# Replacements in a minibinder against a Priestia cadherin-like protein

The target was a cadherin-like domain-containing protein from Priestia, possibly only part of the full chain: NANGTFSYQPNLNFNGSDQFTVLVSDGQGGTAVSTVTINVIPVNDPPITSNVSFIIAEDSTLINQIVAVDPDGNPLTFSLQTAPGNGVAVVNADGTFSYQPNLNFNGTDQFTVLVSDGQGGTAVSTVTVTITPVNDAPTVPNYTFSTQEDSPVVGAIVGTDVDGNPLSYQLQNRPTNGIAVVNANGTFSYQPNLNFNGTDQFTVLVSDGQGGTAISTVTIN

The starting design was a 63-residue minibinder: DDEIESILEIIEQEEGKYYVRLRIYENGKLVYSLESPRNLTLSHAIAFAEVAAEKKGIDFEPV

Predicted structure:
């Protein structure tokens, strides 16, 4: 405007300072020199992070880290923003974290992590965790029964499964000196061979229908 | 002796717009999935893919 008008346009990605002089004239023969300093302030780009998904087994602890990059090269810090609804998450400033689902929870849980570049730029990583059920093999005790010569034995094999799966039962190894019948519900009968008066043994396979099995050894005296 | 397979990709959505996807499998089962924001420049996609590869111990060579 008056006698000192100027324009300056930085190059793309130029950062730093620049100087030039301006000759100012009052129109009356007077002149002066003024130094103009231009500081180009870099534009801060926010960090780039990602949404991540994990698949873990029930009752497992997840330990991992958030992936993020700052286009300007600023160091990044991380913090838990929104806590999970069905577990506990701990987020460390370096981006490492742990997640523990609530006991016996399976399904999907979610928490968010705030990533900060220390310059006002932020980004959010959404962590989704899918917790799958774990099939535990059934447990079943071994049994010992006593009977008299020529007398049958009737009883039941009872297994347990912490997953609550229904159990089925079947004869695995048959007895040597008698006949055993095992029903799918775990009830059984044993008939010794005529005049047998020793120890006999058979095994029962217990299955949870999901690939888990256990064996009960039944001893008859 | 787990077998680990990692697939890291820079995906072009349209000319000049990219995103990064990483999938990690253990014994054929997907255990980790990562997707960067959409609409990255190629340079930002490459930078993100390199950090993801470093953090997961993956050899990465841009296409």

All structures here were modelled, so every effect on binding is a prediction rather than a measurement.

The site had two parts. In one, the binder's third strand paired with a target strand, binder V31, S33 and E35 making backbone hydrogen bonds to target I55, S53 and N51, respectively. In the other, the binder's helix lay across a largely nonpolar surface including target I48, V67, V69 and P71, and reached the polar N64 and Q65 nearby.

Each variant was built on, and compared with, the best design so far, called the template.

## E35H

Binder E35 shared a backbone hydrogen bond with target N51. With histidine in its place, the predicted verdict was neutral, and the template stayed.

H35 made the same bond. Strand pairing uses main-chain atoms, which probably explains why the side chain could change with little effect.

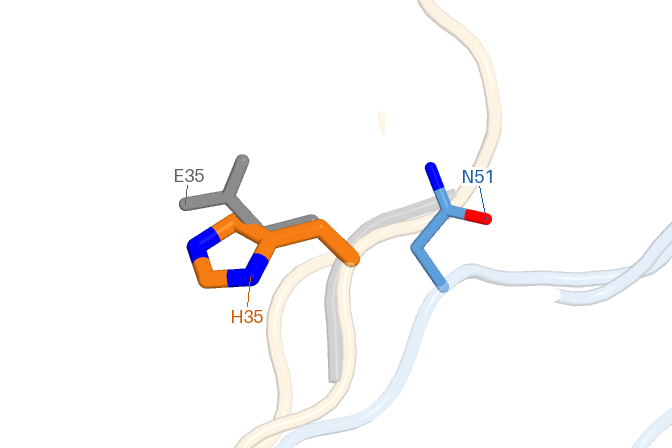
E35H beside target N51, with the old side chain gray, the new one orange and the target's residues blue. In every panel, a dashed line is a polar contact in that particular model; the description keeps to bonds found in a majority of the models.

## S33H/H44D/K56R

Binder S33 paired with target S53, while on the helix H44 rested against target I48 and P71, and K56 hydrogen-bonded to target N64. This variant was predicted to engage the target less strongly than the template did, and was dropped.

Both hydrogen bonds survived and binder V51 gained contact with target V67, but D44 no longer reached P71. A short, charged aspartate may suit that nonpolar surface poorly, although its effect was not isolated.

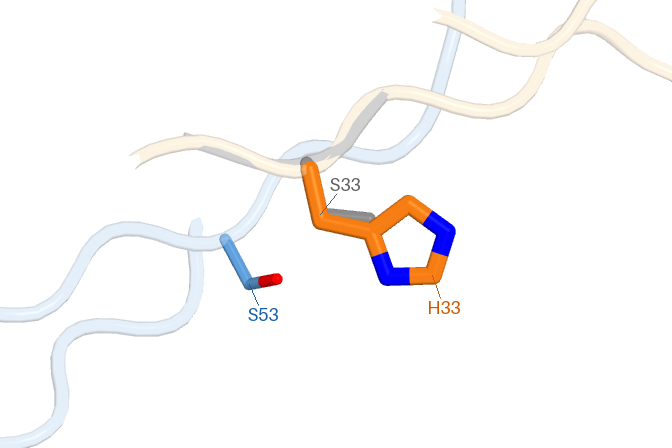
S33H beside target S53.

## F48Y/K56M

Binder F48, on the helix, lay against target I48, T49, S50, V67 and V69, and binder K56 bonded to target N64. Were the binder to take on both replacements, the expected result would be a large loss of binding. Neither was kept.

The variant could not be placed reliably on the target. Tyrosine's hydroxyl may have been costly to bury, and methionine lacks lysine's hydrogen-bond donor; either could have contributed.

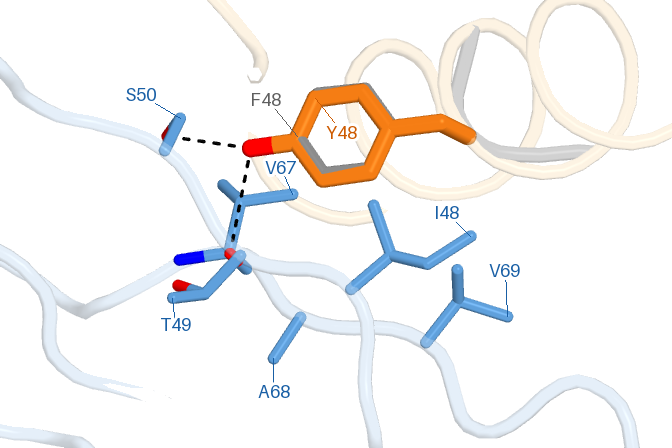
F48Y among target I48, T49, S50, V67, A68 and V69.

## P37N/F48S

Binder P37, in a loop, touched target I48, part of the patch covered by binder F48. As a result of P37N/F48S, much of the predicted affinity was lost, and the template was retained.

No dependable binding arrangement emerged. Serine is too small and polar to fill in for a phenyl ring, and removing proline may also have loosened the loop.

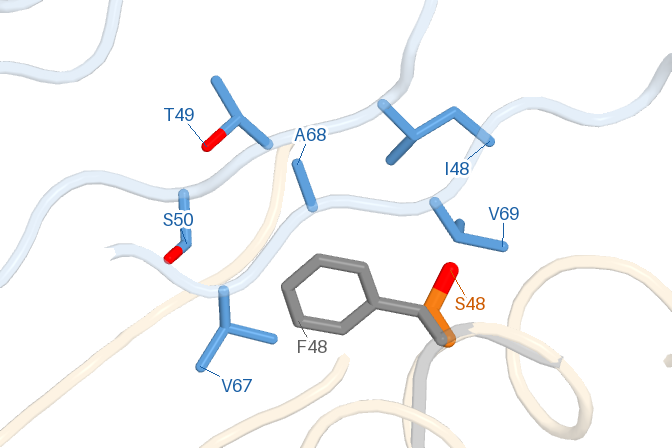
F48S laid onto the template's pose, with target I48, T49, S50, V67, A68 and V69.

## H44M/F48S

Binder H44 contacted target I48 and P71, one helical turn from binder F48 and its patch. Following H44M/F48S, computed binding was sharply reduced, and the variant was set aside.

Its position on the target was again uncertain. F48S was common to this variant and the previous one, making it the likelier cause, though it was never tried alone.

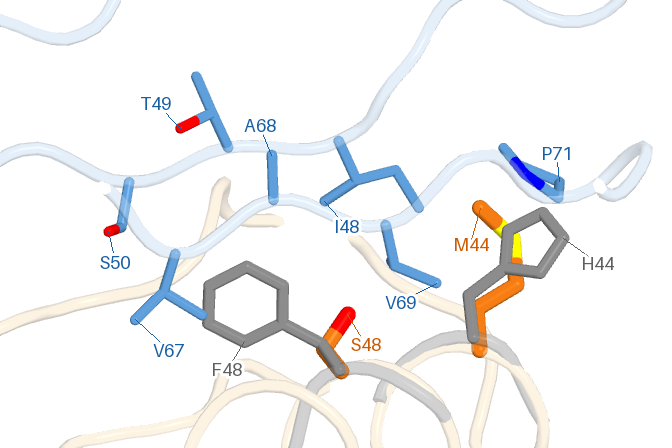
F48S and H44M laid onto the template's pose, with target residues including I48, V67, V69 and P71.

## L34R

Binder L34 projected from the pairing strand onto target S50, V52 and V67. For arginine here, the predicted verdict was a large loss, so leucine stayed.

The modelling gave no trustworthy placement. This single replacement suggests that the position needed nonpolar packing, since a long, charged side chain is expensive to bury without a partner.

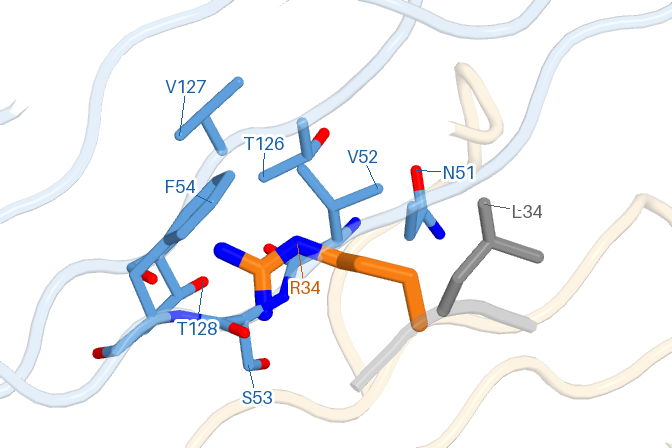
L34R laid onto the template's pose, near target N51 to F54 and T126 to T128.

## S33L/K56Q

Binder S33 paired with the backbone of target S53, and binder K56 bonded to target N64. The variant was predicted to engage the target more strongly than the template did, and became the new template.

L33 and Q56 preserved those bonds. Binder V51 and A52 both gained contact with target V67, while binder L34 lost contact with target V52. The helix may have settled more favorably, but neither replacement can be credited separately.

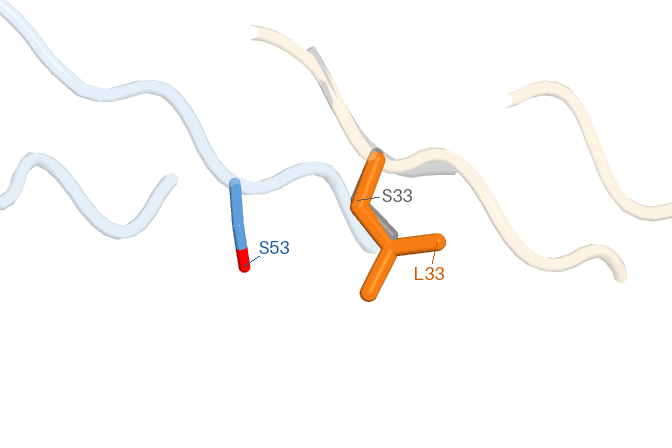
S33L beside target S53.

## K29E/V31N/Y32F

Along the binder's strand, K29 only grazed target I55 and T132, V31 paired with target I55, and Y32 leaned on target V52 and F54. Taking on all three replacements was predicted to weaken binding greatly, and none was carried forward.

E29 had no persistent contact, but N31 kept the backbone bond, F32 kept both partners, and binder L34 regained target V52. These contacts do not explain so large a loss. One possibility is that asparagine, which favors strands less than valine does, destabilized the pairing.

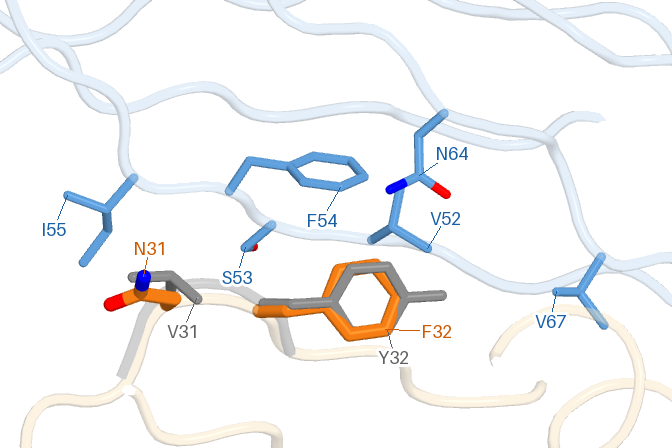
Y32F and V31N with target V52 to I55, N64 and V67.

## V31A/L34R

Binder V31 paired with target I55, and binder L34 now rested on target S50 and V67. As a result of V31A/L34R, modelled affinity fell steeply, leaving the template unchanged.

The binder found no well-defined position. L34R had done the same alone, so it was probably sufficient here, and little can be concluded about V31A.

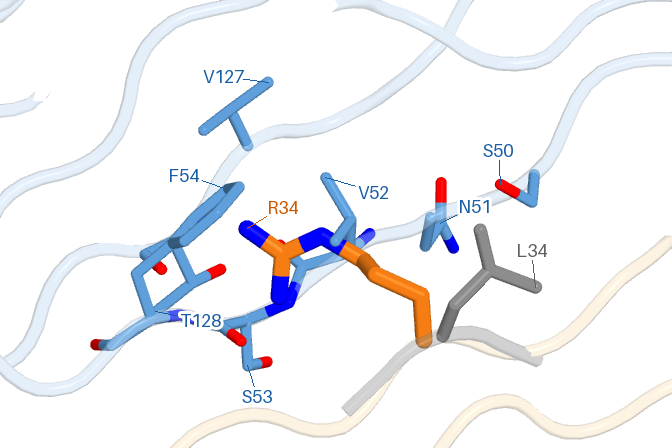
L34R laid onto the template's pose, near target S50 to F54, V127 and T128.

## A52V

Binder A52, on the helix, touched target V67. Following its replacement with valine, predicted binding was essentially unaltered, and alanine was retained.

The valine still touched V67. Binder L34 recovered target V52 while binder P37 lost target I48, so the added bulk seems to have been accommodated without net benefit.

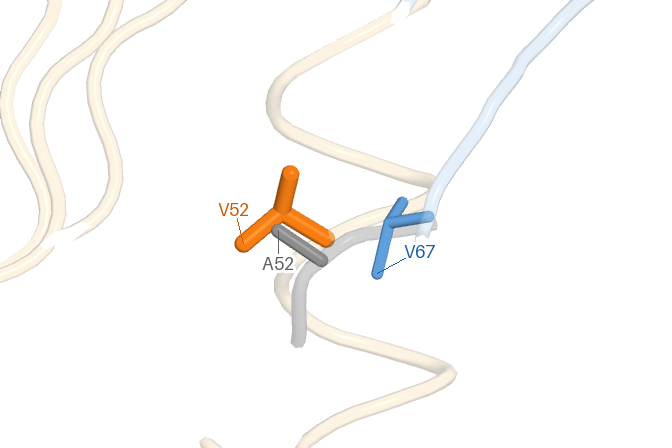
A52V beside target V67.

## K55V

Binder K55, also on the helix, lay against target Q65 and V67 and made a backbone hydrogen bond with Q65. Were valine to take its place, the expected result would be improved binding. This variant became the template, carrying S33L/K56Q with it.

V55 kept both packing partners without the hydrogen bond, and the binder shifted on the target. A compact nonpolar side chain may have fitted beside V67 better than a flexible, charged one. Losing a hydrogen bond need not be costly, because water can often supply another.

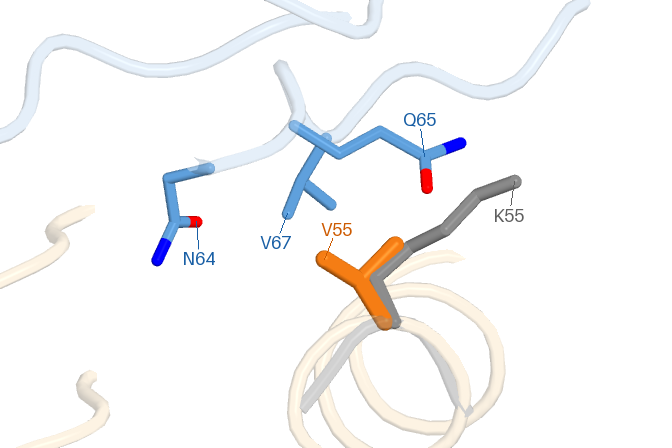
K55V with target N64, Q65 and V67.

## S36R/A52I

Binder S36, in a loop, lightly brushed target T49 and S50, and binder A52 touched target V67. The computed verdict on S36R/A52I was a large loss, and the pair was discarded.

No reliable complex was obtained. Arginine may have crowded the interface beside the loop, or isoleucine may have exceeded the room that had earlier admitted valine.

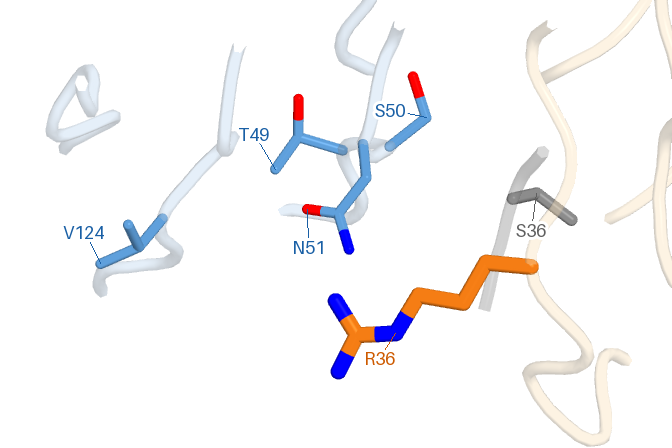
S36R laid onto the template's pose, with target T49, S50, N51 and V124.

## Y32M/A47M/V51A

Binder Y32 contacted target V52 and F54. On the binder's helix, A47 scarcely reached target V69, while V51 sat against target V67 and V69. The variant was predicted to engage the target more strongly than the template did, and replaced it.

M32 kept tyrosine's partners, and binder L34 regained target V52. M47 extended onto target V69 and P71, whereas A51 retained only faint contact. Moving bulk by one helical turn, from position 51 to 47, may have matched the surface better, though the gain belongs to the three replacements together.

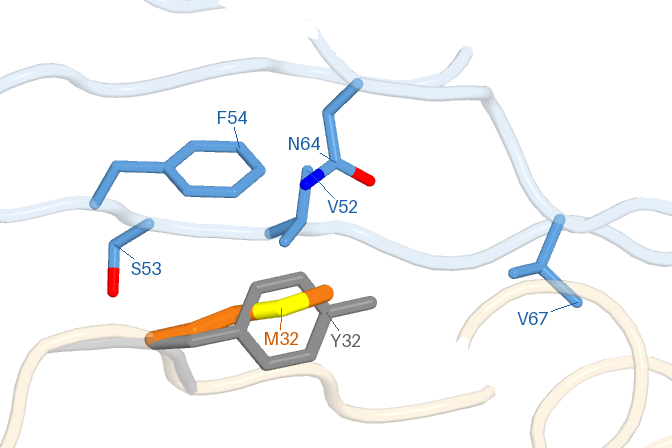
Y32M with target V52, S53, F54, N64 and V67.

## F48K

Binder F48 still covered target I48, T49, S50, V67 and V69. As a result of F48K, predicted affinity dropped greatly, and phenylalanine stayed.

The variant had no convincing placement. Here position 48 was changed alone, supporting the inference from the tyrosine and serine variants that this patch favored a large side chain without a polar group.

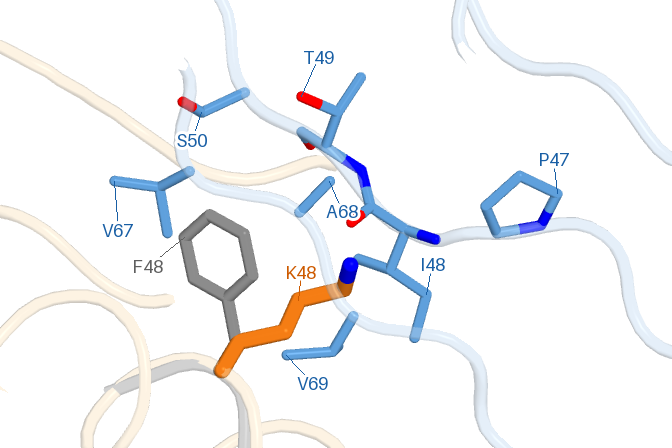
F48K laid onto the template's pose, with target P47 to S50 and V67 to V69.

## M47F/A51D/Q56Y

Binder M47 lay on target V69 and P71, A51 grazed target V67 and V69, and Q56 bonded to target N64. Following the three replacements, modelled binding was reduced, and the template stood.

The binder shifted, with F47 keeping methionine's partners and D51 resting on V69. Y56 retained the hydrogen bond and also packed against N64 and V67. Placing a carboxylate against nonpolar V69 may have outweighed the added contacts, although any of the three could have contributed.

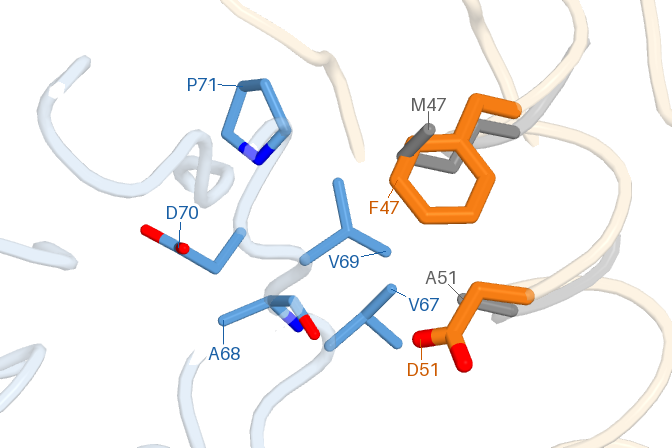
M47F and A51D with target V67 to P71.

## The final design

The best design overall carried Y32M/S33L/A47M/V51A/K55V/K56Q: DDEIESILEIIEQEEGKYYVRLRIYENGKLVMLLESPRNLTLSHAIMFAEAAAEVQGIDFEPV

It was predicted to bind far better than the starting design, and its interface was modelled with confidence.

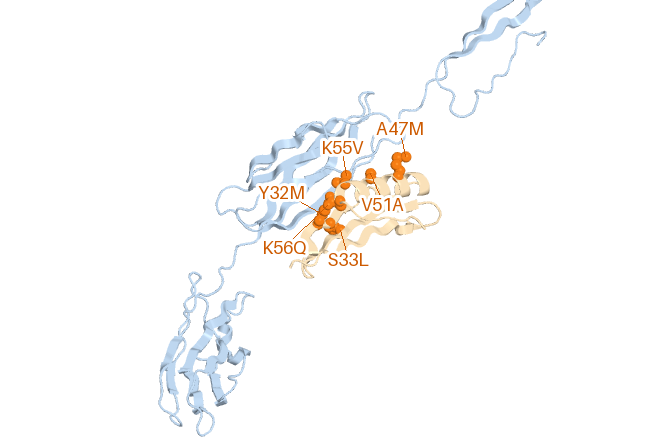
The final complex, with the target pale blue, the binder pale orange and side chains that differ from the start as orange spheres.

## What the target wants from a binder

The predictions favored a binder strand whose backbone paired with target I55, S53 and N51 through positions 31, 33 and 35. Between these, nonpolar binder M32 and L34 covered target S50, V52, F54 and V67. Position 35 accepted either glutamate or histidine.

On the helix, they favored phenylalanine at binder position 48, against target I48, V67 and V69, with binder H44 and M47 reaching target P71. Small nonpolar residues at binder positions 51, 52 and 55 lay near target V67, and binder Q56 supplied a hydrogen bond to target N64. Of the retained replacements, only K55V was shown to help alone.

The clearest thing to avoid was a charged residue in place of binder L34 or F48, as seen with arginine and lysine. Evidence from combined replacements also argued, less firmly, against serine or tyrosine at 48, aspartate at 44 or 51, and added bulk at 36 and 52 together.